# Exploring a nanobody interface with a POTRA domain-containing protein

The target is a POTRA domain-containing protein from a Marinimicrobia bacterium.

Target sequence: MKNILARGGIEFIAVLFGISGSLYIDDLQNQNEMKVQISKSMHALIGELSANSQQLSKLEDKLIKDLPELDKLIKKDSIEYWTPVDLDMRIFKAFTNWGRPLNRVVFNSIESSGLIYNINDDSLRNEIINLYENTYSRFDYVVDYELTDIKKLDNTYVKAFILKDDPKSISWIIDWSIKANRDQLKKNQLLMNHFIISRANKRILQKIIPLQKQSTQSLISRIKNHSIFIKDLKVE

Starting nanobody, numbered sequentially along the chain: EVKLVESGGGLVQPGGSLRLSCAASGSDDTILLMGWYRQTPGKQRDLVADITIDGGTNYGDSVKGRFTISRDNTKNTVYLQMNSLKPEDTAVYYCYGMTDWYDFYWGQGTQVTVSS

Predicted complex (target, then binder):
């Protein structure tokens, strides 16, 4: 419930569910309330965009740090210099997906309520929609592809290593890998094929991140500089 | 960047007890796994014990029944209660942790010496 999925999303959900209703269009007072509701939604959207930008940067940093280590594992380069624990940690990371779907809860709420169509700047509205429906969707496809490939290759991990007892902890996966891993790395081509596929998926993630980050930051700046954004608005 | 700080090491006679602590700081990331490895000079690090955020524990064969690992998630702190200590338990004990991004971190180590 809490995890990385909960850090930003719950605060913004409460803001959005108050937006729908047939009354908010007709009166001069309703027009002012509409401007306030649009601006509250833009503050929430900036929060979501900022969280997505941070998530992309964290993934990019992980890829810079860990892809070279995965490459060394595949090439068996420097493997004799790693301790058994370091080797197991690298093998564990090679069997995990590193991509995370981008958050779109705020966007979905703004879209489903119809509020997005009350943004009277067609260019801005279309940029918001294009980011989520095109740019982010391309990223999320790659993330899902990585996850799907990892799931298909879990059987290789289980078959290559003997699991101890009834595991209730991530730690025993790491522990038993030490005992078998050097022999398996030398002999098991199916294991090496998995590492090669894992690296390929992670390289694709690395290639697509710059566009995702640039588009996200560009939209944040665009919204903050737009007249619909009321800078002093407090979300209560 | 997670920072791990160990405490509680020292000199103890055979049959004695020590309690190690390790506190994690420096990151907002969830720390899924915390635990201890130990190393004697000239040898590789061996698993002592670790514990997941959900309370699942794992122990090295040589310490089962003598050592107990526990965790306070509100303080991001792991504890190792070491009872019935033997000269063979003499080592540098390293705290380690893994975040929910699967990054691994090590402490600098604390010396435990079991000697009469």
């Amino acid at each position: 419930m809490k995890n990385i999925l909960a850090r930003g999303g719950i605060e913004f959900i409460a803001v959005l569910f108050g937006i729908s209703g047939s009354l908010y269009i007709d009166d001069l007072q309703n027009q002012n309330e509409m401007k306030v509701q649009i601006s509250k939604s833009m503050h929430a959207l900036i929060g979501e965009l900022s969280a997505n930008s941070q998530q992309l940067s964290k993934l990019e940093d992980k890829l810079i740090k860990d892809l070279p280590e995965l490459d060394k594992l595949i090439k068996k380069d420097s493997i004799e210099y790693w301790t058994p624990v370091d080797l197991d940690m690298r093998i564990f990371k090679a069997f995990t997906n590193w991509g995370r779907p981008l958050n779109r809860v705020v966007f979905n709420s703004i879209e489903s309520s119809g509020l997005i169509y009350n943004i009277n700047d067609d260019s801005l509205r279309n940029e918001i929609i294009n980011l989520y429906e095109n740019t982010y969707s391309r990223f999320d496809y790659v993330v899902d592809y990585e996850l799907t490939d990892i799931k298909k290759l879990d059987n290789t991990y289980v078959k290559a290593f003997i699991l101890k007892d009834d595991p209730k902890s991530i730690s025993w996966i790491i522990d038993w890998s030490i005992k078998a891993n050097r022999d398996q790395l030398k002999k098991n081509q199916l294991l090496m094929n998995h590492f090669i596929i894992s690296r390929a998926n992670k390289r694709i993630l690395q290639k697509i991140i710059p566009l995702q980050k640039q588009s996200t930051q560009s939209l944040i700046s665009r919204i903050k500089n737009h007249s619909i954004f009321i800078k002093d608005l407090k979300v209560e | 960047e997670v920072k791990l700080v160990e405490s509680g090491g020292g000199l103890v006679q055979p049959g004695g007890s020590l309690r190690l602590s390790c506190a994690a700081s420096g990151s907002d990331d969830t720390i899924l796994l915390m635990g201890w490895y130990r190393q004697t000079p000239g040898k590789q690090r061996d698993l002592v014990a670790d514990i997941t955020i959900d309370g699942g524990t794992n122990y090295g064969d040589s310490v089962k029944g003598r050592f107990t690992i526990s965790r306070d998630n509100t303080k991001n702190t792991v504890y190792l209660q070491m009872n019935s200590l033997k000269p063979e338990d003499t080592a540098v004990y390293y705290c380690y942790g893994m975040t929910d991004w699967y990054d691994f971190y090590w402490g600098q180590g604390t010396q435990v010496t079991v000697s009469s």

All structures and binding effects here are computational predictions, and none comes from experimental measurement.

## Trial 1

Changing the binder's leucine 32 to glutamate and aspartate 103 to alanine makes the modelled interface deteriorate sharply. In the starting design, our first reference, Leu32 in CDR1 rests against target Ile170. Asp103 in CDR3 forms salt bridges with target Lys62 and Lys65, despite the like-charged Asp66 nearby. The variant has no reliable pose. Charging a hydrophobic contact or removing the salt bridges could each be responsible.

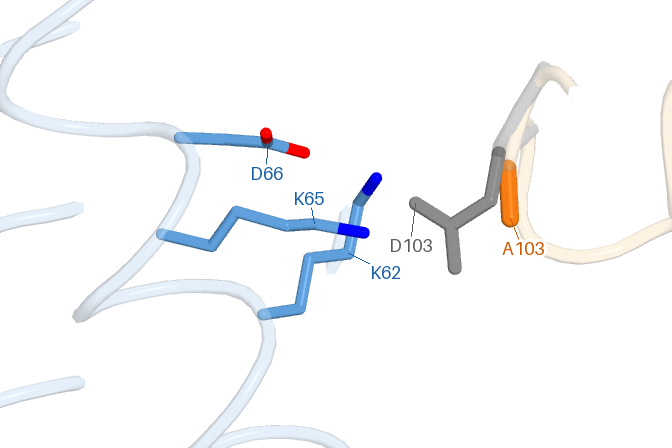
Aspartate 103 to alanine, overlaid on the reference pose, with the old side chain gray, the new one orange and target Lys62, Lys65 and Asp66 blue. Each close-up shows one of several predicted models, with close polar atoms joined by dashes; the text follows the consensus of the predictions, so the two can differ.

## Trial 2

Threonine 30 to serine with leucine 33 to tryptophan, both in CDR1, gives a poorer predicted binder. Thr30 has no consistent contact, while Leu33 lies against target Ser171. The variant cannot be placed with confidence. A rigid indole may fit badly here, though the substitutions are not tested separately.

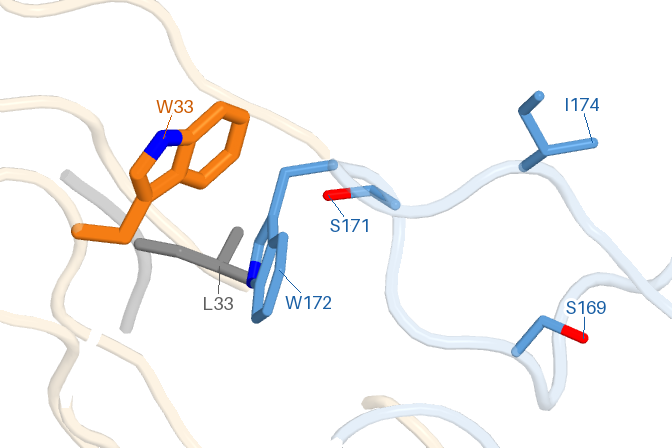
Leucine 33 to tryptophan, with target Ser169, Ser171, Trp172 and Ile174.

## Trial 3

Methionine 98 to arginine, in CDR3, is predicted to be deleterious. Met98 packs against target Phe92 and Ile170, and with arginine the pose becomes uncertain. Placing a charge among these hydrophobic side chains probably costs hydration without offering a partner in return.

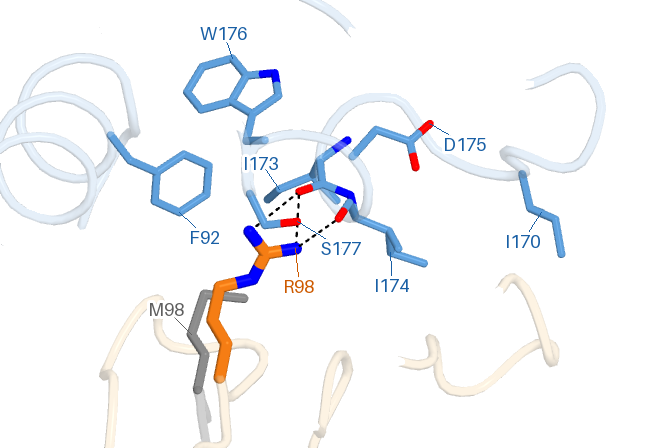
Methionine 98 to arginine, with target residues including Phe92, Ile170 and Ile174.

## Trial 4

Asparagine 58 to tyrosine, in CDR2, is predicted to be neutral. Asn58 only grazes target Ser171 and Asp175, and tyrosine adds an equally faint brush with Ser169. The position seems too peripheral for a larger side chain to matter, and the reference stays.

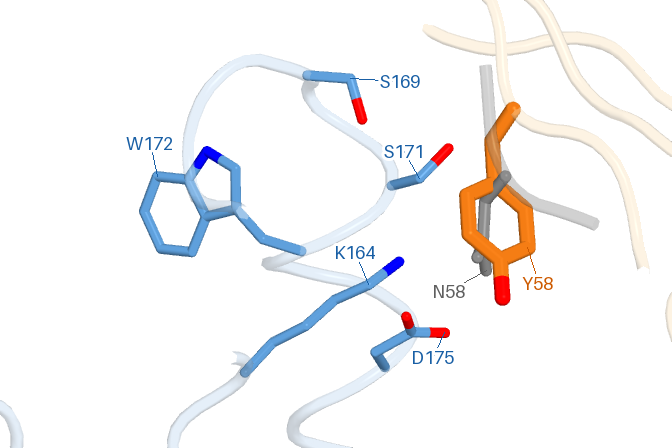
Asparagine 58 to tyrosine, with target residues including Ser169, Ser171 and Asp175.

## Trial 5

With tyrosine 96 changed to isoleucine and aspartate 103 to tyrosine, predicted binding is much weaker. Tyr96 in CDR3 makes only marginal contact with target Met89 and Ser171, whereas Asp103 pairs with Lys62 and Lys65. No dependable pose emerges. As in trial 1, losing the acid is a plausible cause, but again a second substitution clouds the reading.

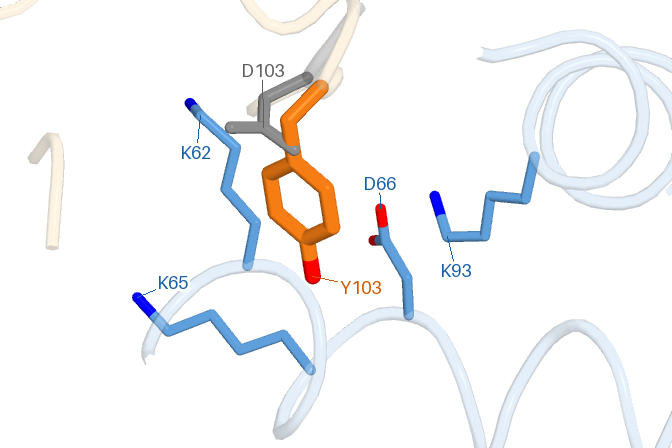
Aspartate 103 to tyrosine, with target Lys62, Lys65, Asp66 and Lys93.

## Trial 6

Tyrosine 102 to arginine plus phenylalanine 104 to tyrosine is strongly disfavored by the calculation. In the reference CDR3, Tyr102 leans on target Phe92 and Thr96, and Phe104 nestles among Met89, Phe92, Lys93 and Ile174. The variant's placement is unresolved. A hydroxyl may be unwelcome in the largely hydrophobic surroundings of position 104, although the arginine could also contribute.

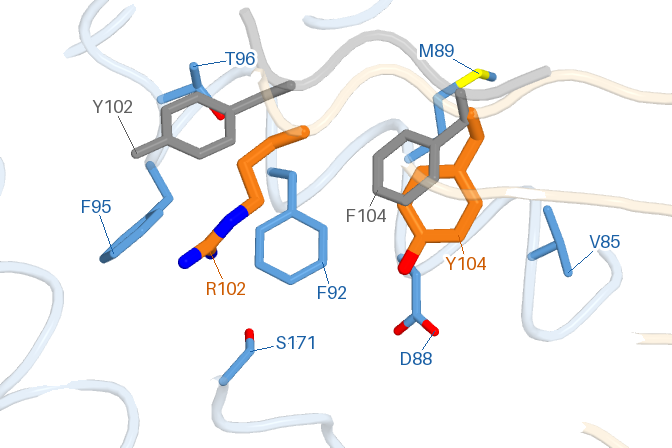
Tyrosine 102 to arginine and phenylalanine 104 to tyrosine, with target residues including Met89, Phe92 and Thr96.

## Trial 7

Leucine 33 to arginine improves the modelled interface. Where leucine simply touched target Ser171, arginine hydrogen-bonds to the backbone of Ile174 and Trp176 and lies along Asp175. Its long, flexible side chain ends in hydrogen-bond donors well suited to backbone carbonyls, which probably explains the gain.

The pose also shifts. Binder Phe104 gains contact with target Ile178, while binder Asp50 loses its hydrogen bond to Ser171 and Met98 leaves Ile170. This design becomes the reference.

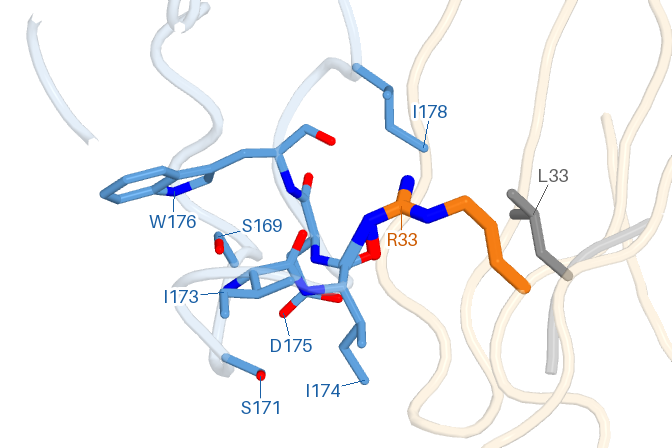
Leucine 33 to arginine, with target residues including Ser171, Ile174, Asp175 and Trp176.

## Trial 8

Threonine 57 to valine, in CDR2, leaves predicted binding essentially unchanged. Thr57 skims target Asp166. Val57 hydrogen-bonds to target Lys164 through its own backbone, while binder Arg33 loses its packing against Asp175. The threonine hydroxyl appears dispensable, but the substitution is not kept.

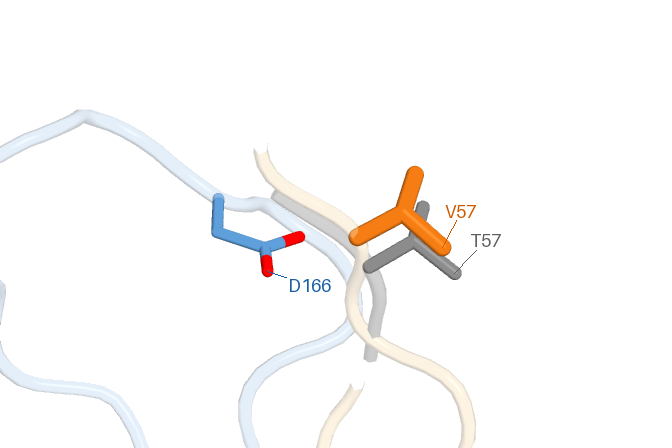
Threonine 57 to valine, with target Asp166.

## Trial 9

Methionine 98 to phenylalanine together with tyrosine 102 to arginine yields a better predicted binder. Phe98 keeps methionine's contact with target Phe92, now ring against ring. Arg102 gives up tyrosine's contact with Phe92 but packs against target Lys62, Thr96 and Trp98. It hydrogen-bonds to both the backbone and side chain of Asn97, and its own backbone bonds to Lys62. Binder Arg33 stops packing against Asp175.

Arginine seems to suit this polar loop, though the credit cannot be divided between the substitutions. Its presence here also suggests that trial 6 reflected Tyr104 or the earlier pose. Both substitutions enter the reference.

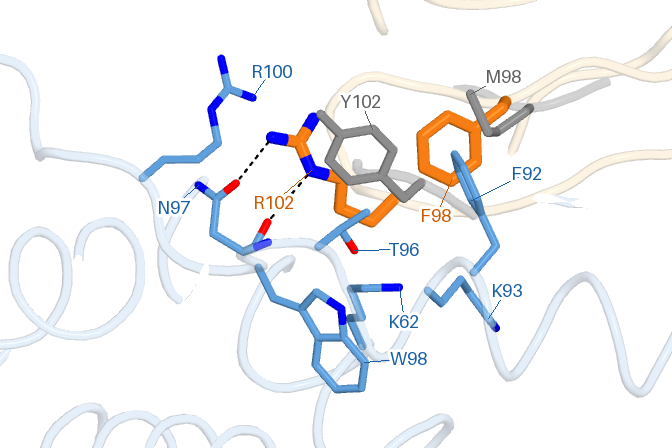
Tyrosine 102 to arginine and methionine 98 to phenylalanine, with target residues including Lys62, Phe92, Asn97 and Trp98.

## Trial 10

The calculation favors aspartate 54 to histidine combined with aspartate 103 to glutamate. Asp54 in CDR2 has no lasting contact, whereas His54 packs against target Trp172 and Asp175 and hydrogen-bonds to the latter. Glu103 keeps the salt bridges to Lys62 and Lys65 and adds Lys93, although Asp66 remains close. Elsewhere, binder Thr52 now packs against and hydrogen-bonds to Asp175, and the backbone of binder Tyr59 bonds to Lys164.

Glutamate's extra reach may help, as may a ring that can donate a hydrogen bond to an acid. Neither is tested alone, and both are carried into the new reference.

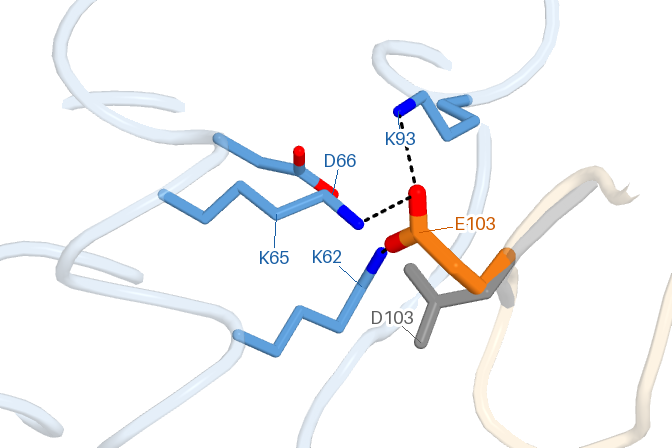
Aspartate 103 to glutamate, with target Lys62, Lys65, Asp66 and Lys93.

## Trial 11

Reverting arginine 33 to leucine and histidine 54 to aspartate makes predicted binding far weaker, and no trustworthy pose remains. Leucine cannot reproduce arginine's hydrogen bonds to the backbone of target Ile174 and Trp176. Aspartate removes the ring that rested on Trp172 and may repel Asp175. Either loss could matter.

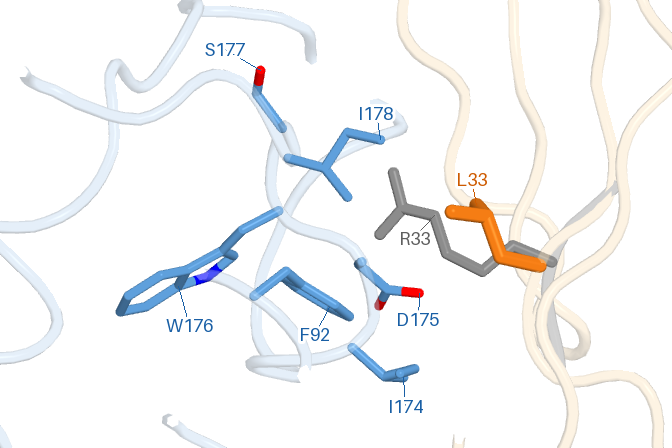
Arginine 33 to leucine, overlaid on the reference pose, with target residues including Ile174, Asp175 and Trp176.

## Trial 12

Aspartate 100 to tryptophan, in CDR3, is predicted to be highly deleterious. The binder's Asp100 forms a salt bridge with the target's Arg100 in the reference, and the variant finds no convincing placement. Tryptophan can stack on arginine in other settings, but this spot apparently needs the negative charge, the smaller size or both.

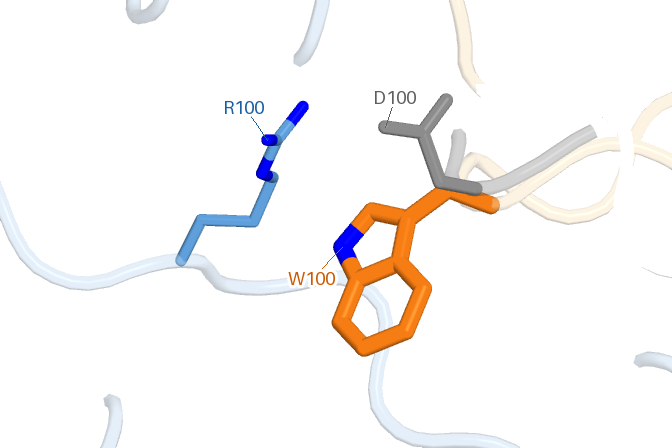
Aspartate 100 to tryptophan, overlaid on the reference pose, with target Arg100.

## Trial 13

Glycine 56 to serine, in CDR2, makes no appreciable difference to the modelled interface. Gly56 hardly reaches target Lys168 and Ser169. Serine hydrogen-bonds to Lys164 and the backbone of Asp175, and packs against that aspartate. Meanwhile, the backbone bond to Lys164 passes from binder Tyr59 to Thr57, and His54 loses contact with target Trp172. Gains and losses seem to cancel, so the reference keeps glycine.

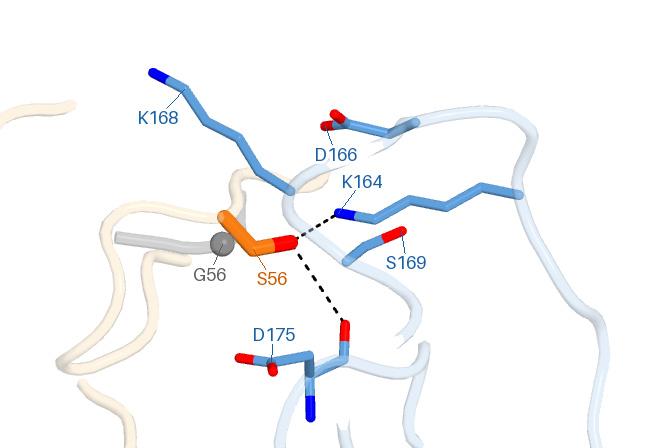
Glycine 56 to serine, with target residues including Lys164, Lys168, Ser169 and Asp175.

## Trial 14

Pairing arginine 33 to leucine with glycine 56 to serine gives a much poorer predicted binder. Its pose is uncertain, so serine's new contacts cannot be confirmed. Because Ser56 alone is neutral on this same reference, the likely cause is the loss of Arg33 and its hydrogen bonds to the backbone of target Ile174 and Trp176.

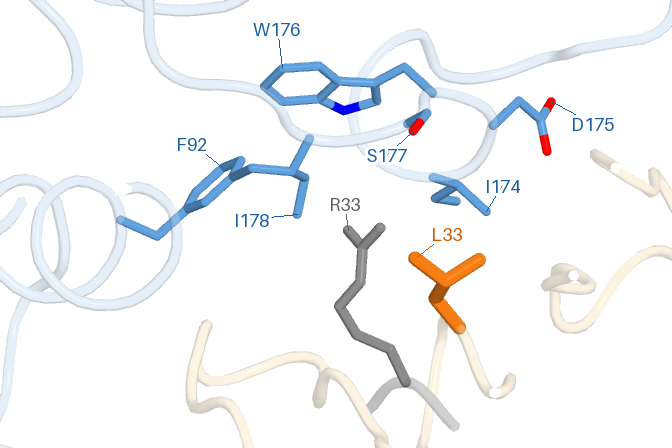
Arginine 33 to leucine, with target residues including Ile174, Asp175 and Trp176.

## Trial 15

The modelled interface deteriorates greatly on changing arginine 33 to valine and arginine 102 to glutamate. No credible pose is found. Valine's side chain cannot bond to the target backbone at Ile174 and Trp176. Glutamate is shorter than arginine and lacks its donors for target Asn97. Both probably hurt, in unknown proportion.

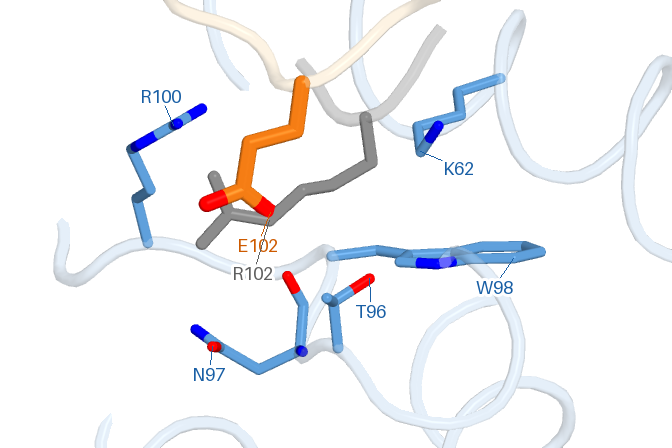
Arginine 102 to glutamate, with target Lys62, Thr96, Asn97, Trp98 and Arg100.

## Trial 16

Threonine 52 to tyrosine with phenylalanine 104 to lysine is heavily disfavored by the calculation. In the reference, Thr52 hydrogen-bonds to target Asp175, and Phe104 sits among Met89, Phe92, Lys93 and Ile178. The variant has no well-defined pose. Tyrosine may crowd the threonine's site, while lysine would bring a charge into a mostly hydrophobic patch, beside another lysine.

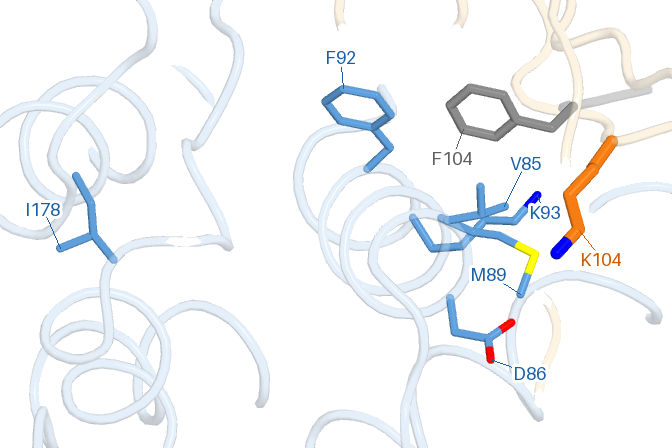
Phenylalanine 104 to lysine, with target residues including Met89, Phe92, Lys93 and Ile178.

## What the predictions favor

The best design is the reference from trial 10, carrying Arg33, His54, Phe98, Arg102 and Glu103. It is a far better predicted binder than the starting nanobody, and its interface is modelled with confidence.

Final sequence: EVKLVESGGGLVQPGGSLRLSCAASGSDDTILRMGWYRQTPGKQRDLVADITIHGGTNYGDSVKGRFTISRDNTKNTVYLQMNSLKPEDTAVYYCYGFTDWREFYWGQGTQVTVSS

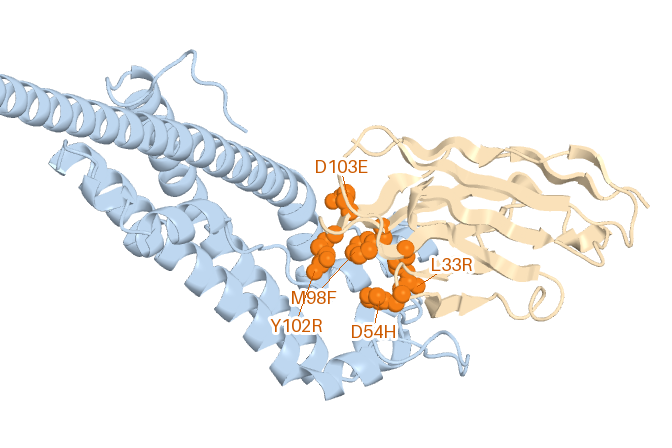
The final complex, with the target pale blue, the binder pale orange and the side chains that differ from the start as orange spheres.

The predictions favor a hydrophobic core, with binder Phe98 and Phe104 against the target patch formed by Met89, Phe92, Ile174 and Ile178. Binder Tyr37, Trp101 and Trp106 add further packing, though they are never varied.

Around that core, hydrogen-bond donors are preferred. Arg33 has the clearest support, reaching the target backbone at Ile174 and Trp176. Binder Thr52 and His54 engage target Asp175, and Arg102 engages Asn97. Acids suit binder position 100, opposite target Arg100, and position 103, where glutamate reaches Lys62, Lys65 and Lys93.

The calculations argue against arginine at binder position 98, tryptophan at 100, and leucine or valine in place of Arg33. Paired substitutions suggest, less firmly, avoiding polar groups at 104, uncharged residues at 103, an acid at 102 and bulky rings at 33 or 52. The substitutions tried at 56, 57 and 58 are tolerated but bring no predicted gain.